Tuning a minibinder against a Phytophthora Crinkler protein

The target is a Crinkler (CRN) family protein from Phytophthora, possibly a single domain of it. The site combines a hydrophobic helical surface with nearby loops and an acidic patch.

Target sequence: MWWNIAVDSGYALSKMGRIVGTEQLLKVYKCAQSIGAGFLGTAYELLLHNVVHGASAKGESVVLKTQQGSEFDRIEIRVPHVNSSGEDEETCYACLATLNKDTYWYPAYPFFPFIDAVTMCKVFSSTSGHSKTVVAYIQVTTQKEKKFKPDRLKRLNEEIYKNPQLKDLKRAFVVVGPDSNVCKTFHLRDAPDQGAFLTVVSCFDPDLL

The starting binder has 72 residues and two helices: MDEKEEIAKMLTEVYNLQFIGFLLRIIELAEKLKNKDKEEKEKIKKEAQKLYDEFKKKQKKIKKIIKKFLKN

This is the structural model for those sequences.
Amino acid sequence: MWWNIAVDSGYALSKMGRIVGTEQLLKVYKCAQSIGAGFLGTAYELLLHNVVHGASAKGESVVLKTQQGSEFDRIEIRVPHVNSSGEDEETCYACLATLNKDTYWYPAYPFFPFIDAVTMCKVFSSTSGHSKTVVAYIQVTTQKEKKFKPDRLKRLNEEIYKNPQLKDLKRAFVVVGPDSNVCKTFHLRDAPDQGAFLTVVSCFDPDLL
Amino acid sequence: MDEKEEIAKMLTEVYNLQFIGFLLRIIELAEKLKNKDKEEKEKIKKEAQKLYDEFKKKQKKIKKIIKKFLKN
């Protein structure tokens, strides 16, 4: 049965993951960008996850520059661990209930809706001069528009409320795009009213790698 | 573990393997883009689009199977 063969290939997937690193994903992204291919968004998402993984191994931060939606200047992701887990929608939600505060998580399940990663991070405010630790629900996109989904947010919050390490932290919804100019005009449809839920549009530009 | 959950995990793994295979093929094409004229670049673009379309077709099939299995 080919199901058994697919399960046994978990070892092969781990080995292939060592071949496809940040440098290779940057090449895939640049290729997609150069030829106008439809896989650009997927390539950007995986590139971001791998950049975070590389930075975490070096004890370094990944910086997202705020373009809209907040008094905060920037967001810093600095966590020592990166984990990809959850093989279906329900197990992905279960991962959030037990997620460690020191881990950047993204779903192994490719069809997980609404968000692409969850991490503790720091937001920095130019108005107050202070920083604040939040749980970021990250949506990665190369598009100019995305729909905010209140029902999905509610489910994410329910799972984080079960998490003893994260439940007392403020939450943020963070959009990450590759181009500062596009991010400045990015449209989040059905976004929460100002002040109801922290929402940030930010930029991480692969050209600056 | 429910048999349905086990099959969904296997199908997710198959999807991830197909995606890695697609990425490796695209990396090979990306290396060929260096120092190519406009006609050769267009040929490579068409090949990459064909690979992506094939990958999308496989993804759609797997997504349908997963949805049917978890629904029932």

Every structure and outcome here is computed, and nothing has been measured. Each candidate mutates the running best, initially this starting binder, and is compared with it.

Q: Do K9N and I26L damage the interface?

A: Yes, binding likely suffers. Binder Lys9 had rested against target Glu87, and Ile26 against target Val28 and Phe39. The candidate cannot be placed reliably, and either mutation could be responsible.

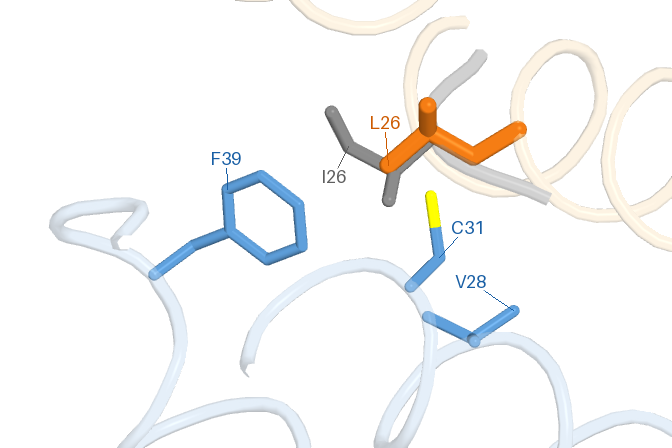
I26L near target Val28, Cys31 and Phe39, with the old side chain gray, the new one orange and target residues blue. Here and below, any dashes link polar atoms that lie close in one sampled model; the text counts only contacts that most of the models share.

Q: Does A48V leave binding better or worse?

A: Worse, by prediction. Ala48, on the second helix, only grazes target Ile35, and with valine no dependable pose emerges. Valine branches close to the backbone, which may suit this helical position poorly.

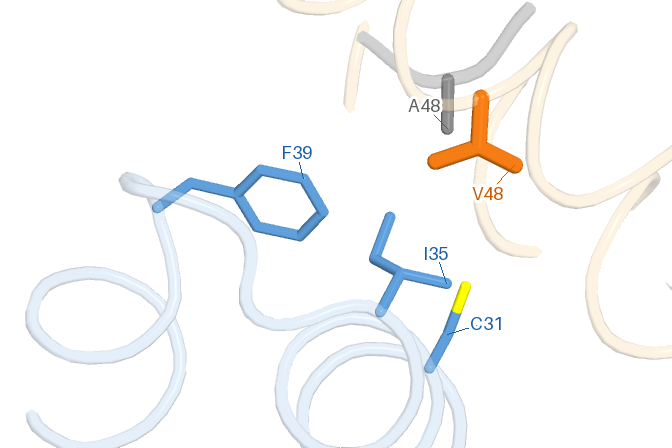
A48V near target Cys31, Ile35 and Phe39.

Q: After E5Q, E13R, L17R and I20N, does binding go down?

A: No, predicted binding goes up, and all four enter the running best. The binder shifts, and its Gln5 hydrogen-bonds to target Asp88 and Thr91, where Glu5 had no steady partner. Positions 13, 17 and 20 leave target Leu13: both arginines meet target Trp3, Arg13 forms a salt bridge with target Glu87, and Asn20 makes little contact. Shedding negative charge near the acidic patch plausibly helps, though no mutation is isolated.

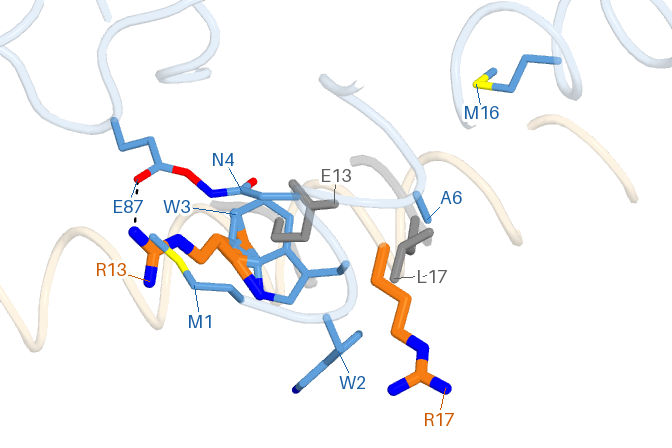
E13R and L17R near target Trp3, Asn4 and Glu87.

Q: How do L23K and A48V change binding?

A: They erode predicted binding severely, leaving no trustworthy pose. Binder Leu23 had nestled against target Leu25 and Val28, a greasy spot for a charge. Valine 48, unfavorable earlier, may share the blame.

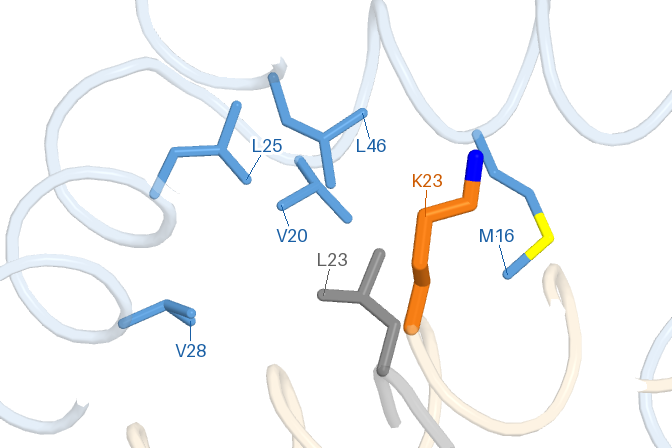
L23K near target Leu25, Val28 and Leu46.

Q: How do R13L and R17T alter recognition of the target?

A: Modelled recognition worsens. Binder Leu13 still touches target Trp3 but cannot form the salt bridge to target Glu87, and the shorter Thr17 hardly reaches that tryptophan. Binder Gln5 also loses its hydrogen bond to target Asp88.

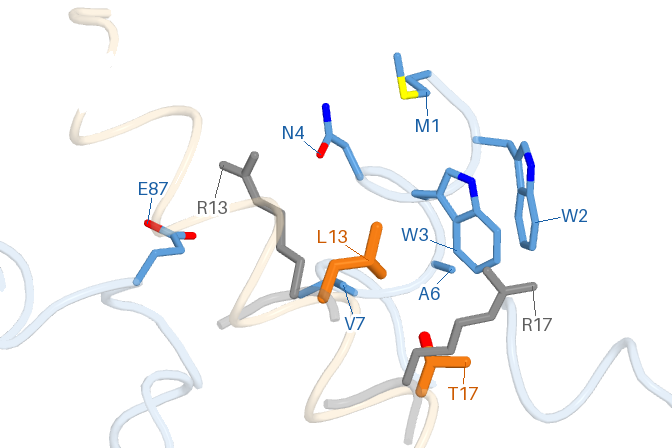
R13L and R17T near target Trp3 and Glu87.

Q: Do L24M and I27K leave binding intact?

A: No, they greatly impair predicted binding, and the pose becomes uncertain. Binder Leu24 only brushed target Val20, whereas Ile27 lay against target Val20, Gln24 and Val28. Putting lysine among those valines is the likelier problem.

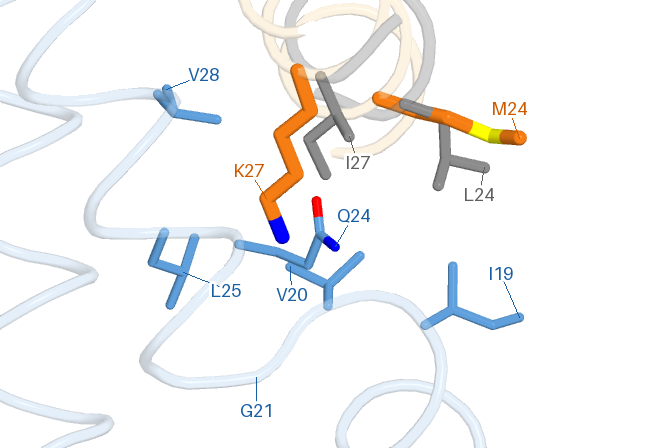
L24M and I27K overlaid on the earlier pose, near target Val20, Gln24 and Val28.

Q: Do L23G, I27V, Q49L and Y52D harm the interface?

A: Yes, binding likely suffers badly, with no convincing placement. Binder Gln49 barely met target Ala37, but Leu23 and Ile27 both covered target Val28, while Tyr52 packed against target Phe39 and hydrogen-bonded to the target's Gly38 backbone. Shrinking all three probably strips away too much packing.

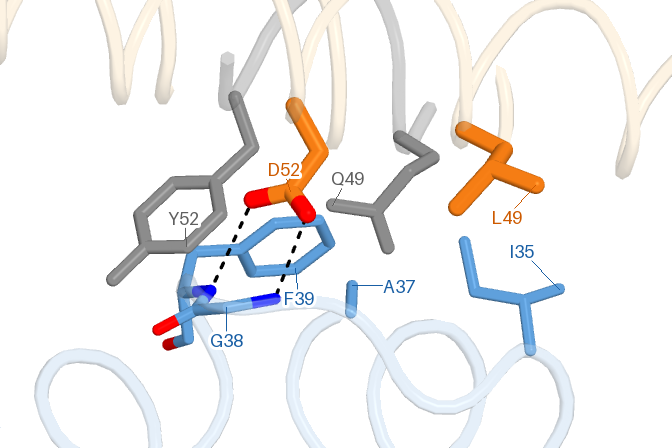
Y52D and Q49L near target Ile35, Ala37, Gly38 and Phe39.

Q: Is binding better or worse with K63A?

A: It is predicted to be worse. Alanine still touches target Phe111, but lysine's long hydrocarbon stem may cover the ring better. The distant hydrogen bond from binder Gln5 to target Asp88 also disappears.

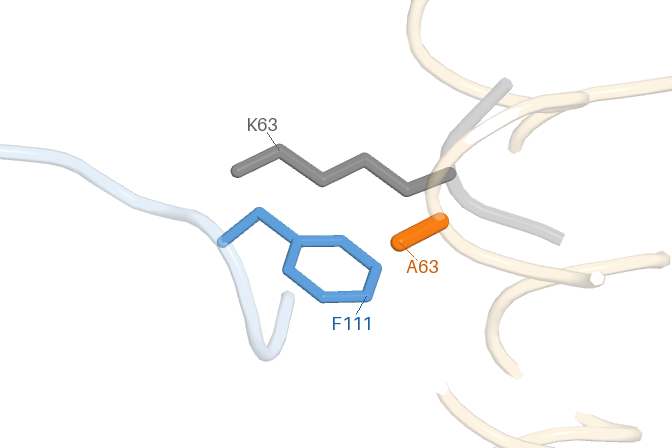
K63A beside target Phe111.

Q: Does binding drop after R17P and L33M?

A: Yes, predicted binding falls steeply, and no reliable pose remains. Binder Arg17 had leaned on target Trp3, while Leu33 skimmed target Cys31 and Ser34. Proline in mid-helix is the natural suspect, since it breaks backbone hydrogen bonding.

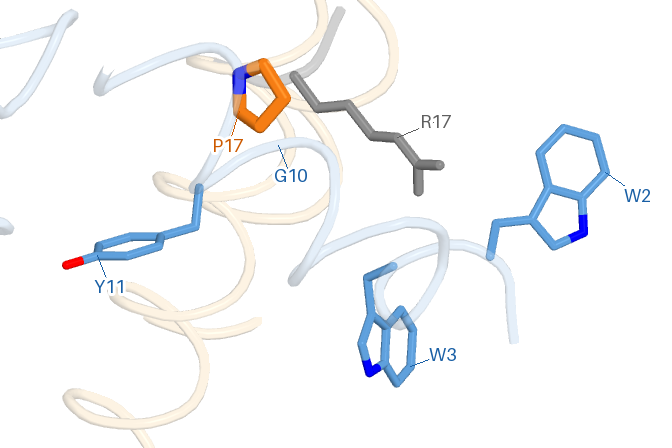
R17P near target Trp2 and Trp3.

Q: What do K9A and L70K do to binding?

A: They boost predicted binding, and both carry forward. Ala9 keeps lysine's contact with target Glu87. At the end of the second helix, Lys70 pairs with target Glu89, where leucine had no steady partner. That salt bridge may outweigh the lost hydrogen bond from binder Gln5 and the lost contact between binder Thr12 and target Tyr109.

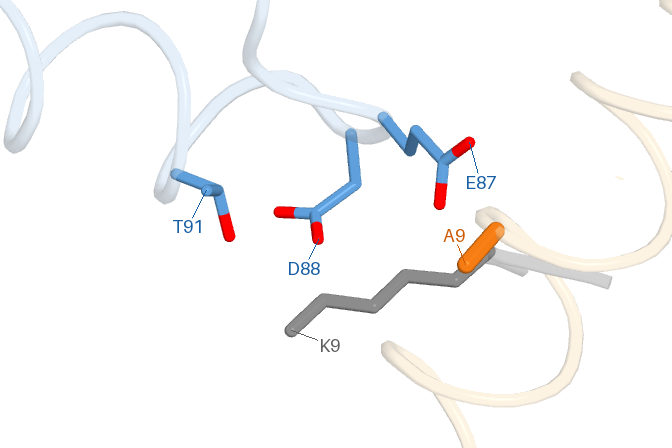
K9A near target Glu87, Asp88 and Thr91.

Q: How does L23R affect recognition?

A: Predicted recognition worsens sharply, and the binder has no credible pose. This time position 23 changes alone, suggesting that the hydrophobic surface at target Leu25 and Val28 accommodates leucine far better than a long, charged side chain.

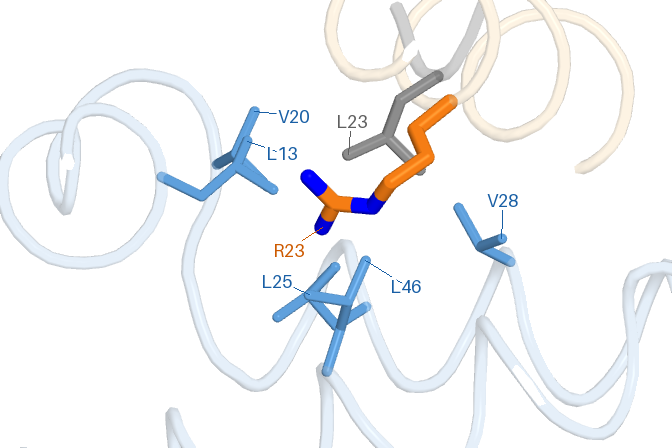
L23R overlaid on the earlier pose, near target Leu25, Val28 and Leu46.

Q: Does K34E preserve binding?

A: Yes, and it improves predicted binding, so it stays. Lys34, in the binder's loop, had no steady contact, while glutamate just reaches target Lys27. Turning repulsion into attraction could explain the gain, although the contact is light.

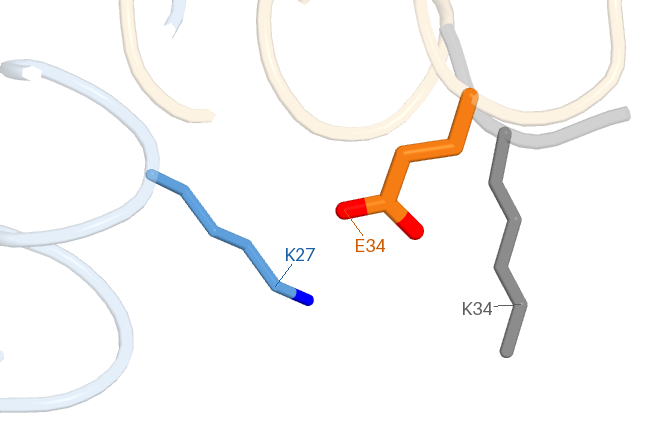
K34E beside target Lys27.

Q: Does R13V damage the interface?

A: Yes, binding likely suffers. Binder Arg13 packed against target Glu87 and formed a salt bridge with it. Short, uncharged valine does neither, which supports a role for arginine's reach and charge.

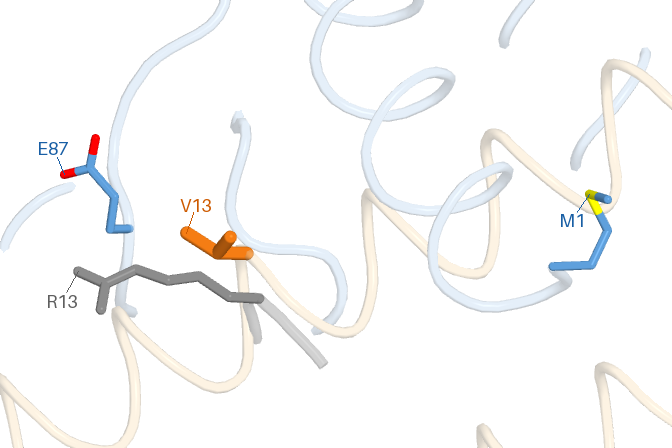
R13V near target Met1 and Glu87.

Q: With L24I, I26V, E31K and K70L, does the candidate hold the target more or less firmly than the running best?

A: Much less firmly, by prediction. Binder position 24 loses target Met16, and Val26 keeps target Phe39 but loses target Val28. Salt bridges from binder Glu31 to target Arg18 and from binder Lys70 to target Glu89 also vanish. These losses probably add up.

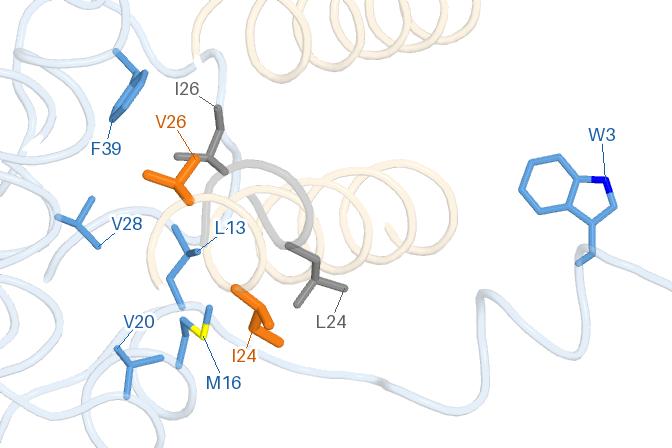
I26V and L24I near target Met16, Val28 and Phe39.

Q: Does binding go down after A48M?

A: No, predicted binding stays about level, and the running best keeps alanine. Methionine reaches target Cys31 and Ile35, while binder Ala30 loses touch with target Lys27. There is apparently room here, so valine's earlier trouble may reflect shape more than size.

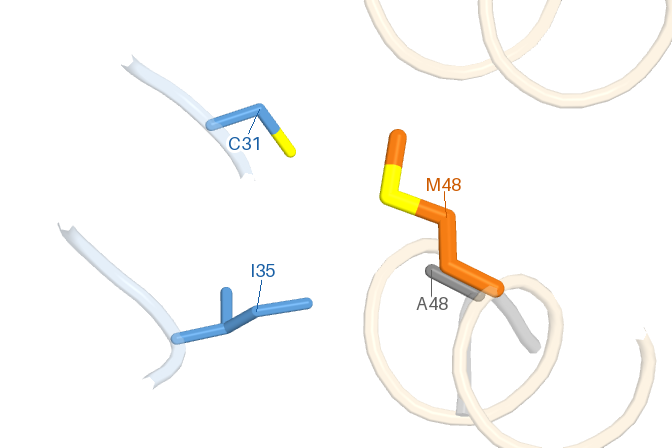
A48M near target Cys31 and Ile35.

Q: How do E28K and Y52T change binding?

A: They erode predicted binding. Binder Glu28 was just touching target Arg18, which lysine may repel. Thr52 retains target Phe39 but loses tyrosine's packing and hydrogen bond at target Gly38. Either change could matter.

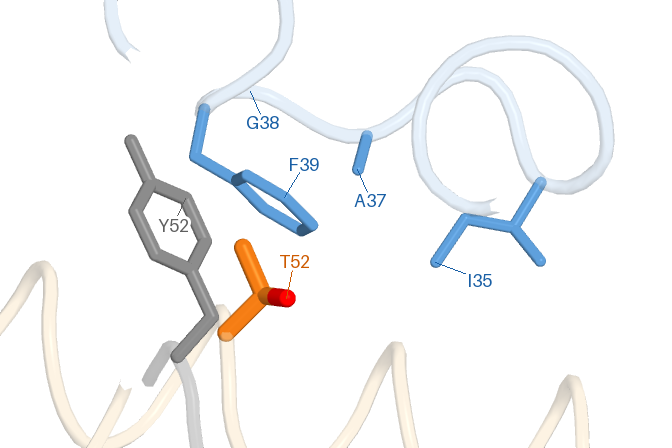
Y52T near target Gly38 and Phe39.

Q: How do A8I and Y52M alter recognition?

A: Modelled recognition improves, and both are kept. Binder Ile8 packs against target Asp88 and Tyr109, where alanine barely reached the acidic patch. Met52 gives up the hydrogen bond to target Gly38 but lies against target Ala32 and Phe39, so that bond appears dispensable. Binder Gln5 regains its hydrogen bond to target Asp88, amid other packing gains and losses. The mutations' shares cannot be separated.

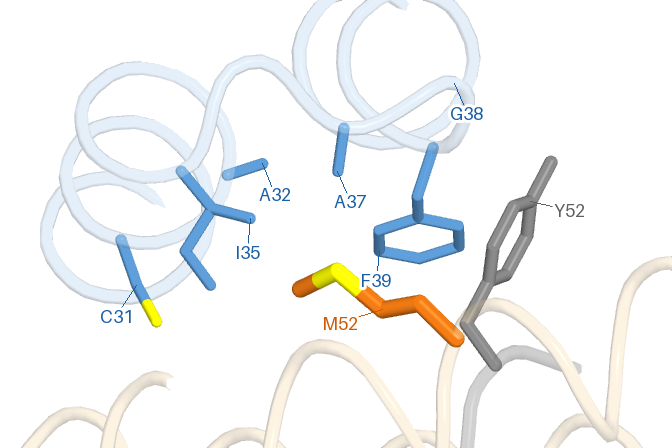
Y52M near target Ala32, Gly38 and Phe39.

Q: Do Q5Y and T12R leave binding intact?

A: No, they heavily impair predicted binding. Binder Tyr5 touches target Asp88 without glutamine's hydrogen bond. Arg12 keeps threonine's contacts and adds a salt bridge to target Glu87, but binder Arg13 loses its own, and Ile8 leaves target Asp88. The arginines may compete, though the contacts do not fully explain so large a drop.

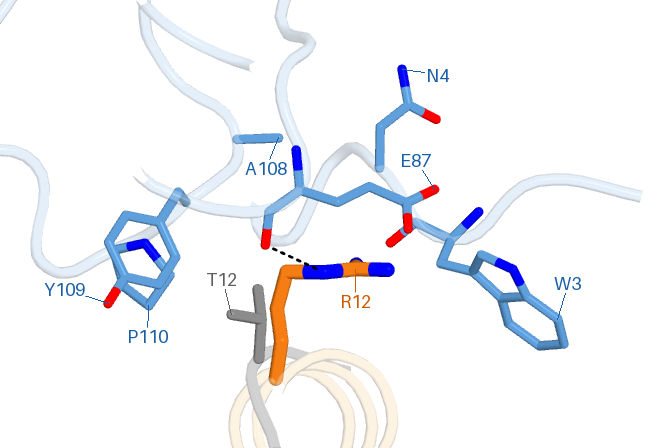
T12R near target Glu87, Tyr109 and Pro110.

The best design overall carries E5Q, A8I, K9A, E13R, L17R, I20N, K34E, Y52M and L70K. Its modelled interface is confident, and its predicted binding is far better than the starting binder's.

Final sequence: MDEKQEIIAMLTRVYNRQFNGFLLRIIELAEKLENKDKEEKEKIKKEAQKLMDEFKKKQKKIKKIIKKFKKN

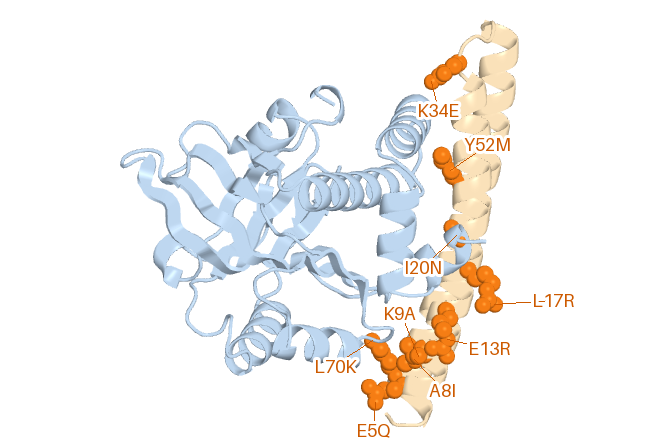
The final complex, with the target pale blue, the binder pale orange and side chains that differ from the start as orange spheres.

The predictions favor a hydrophobic center, with binder Phe19, Phe22, Leu23, Ile26, Ile27 and Met52 covering the target surface around Val28, Phe39 and Leu46. Binder Tyr15, Lys63 and Ile66 cover target Phe111, and Ile8 adds packing at target Tyr109.

Around that center, they favor complementary polar side chains: binder Gln5 for target Asp88, Arg13 for target Glu87, Lys70 for target Glu89, and Glu34 for target Lys27. Binder Thr12 and Asn16 supply hydrogen bonds to the target backbone.

They disfavor arginine at binder position 23, valine at 13 or 48, and alanine at 63. Less certainly, because these came with other mutations, they argue against lysine at 23 or 27, a smaller hydrophobic center, proline in the first helix, and a second arginine crowding target Glu87.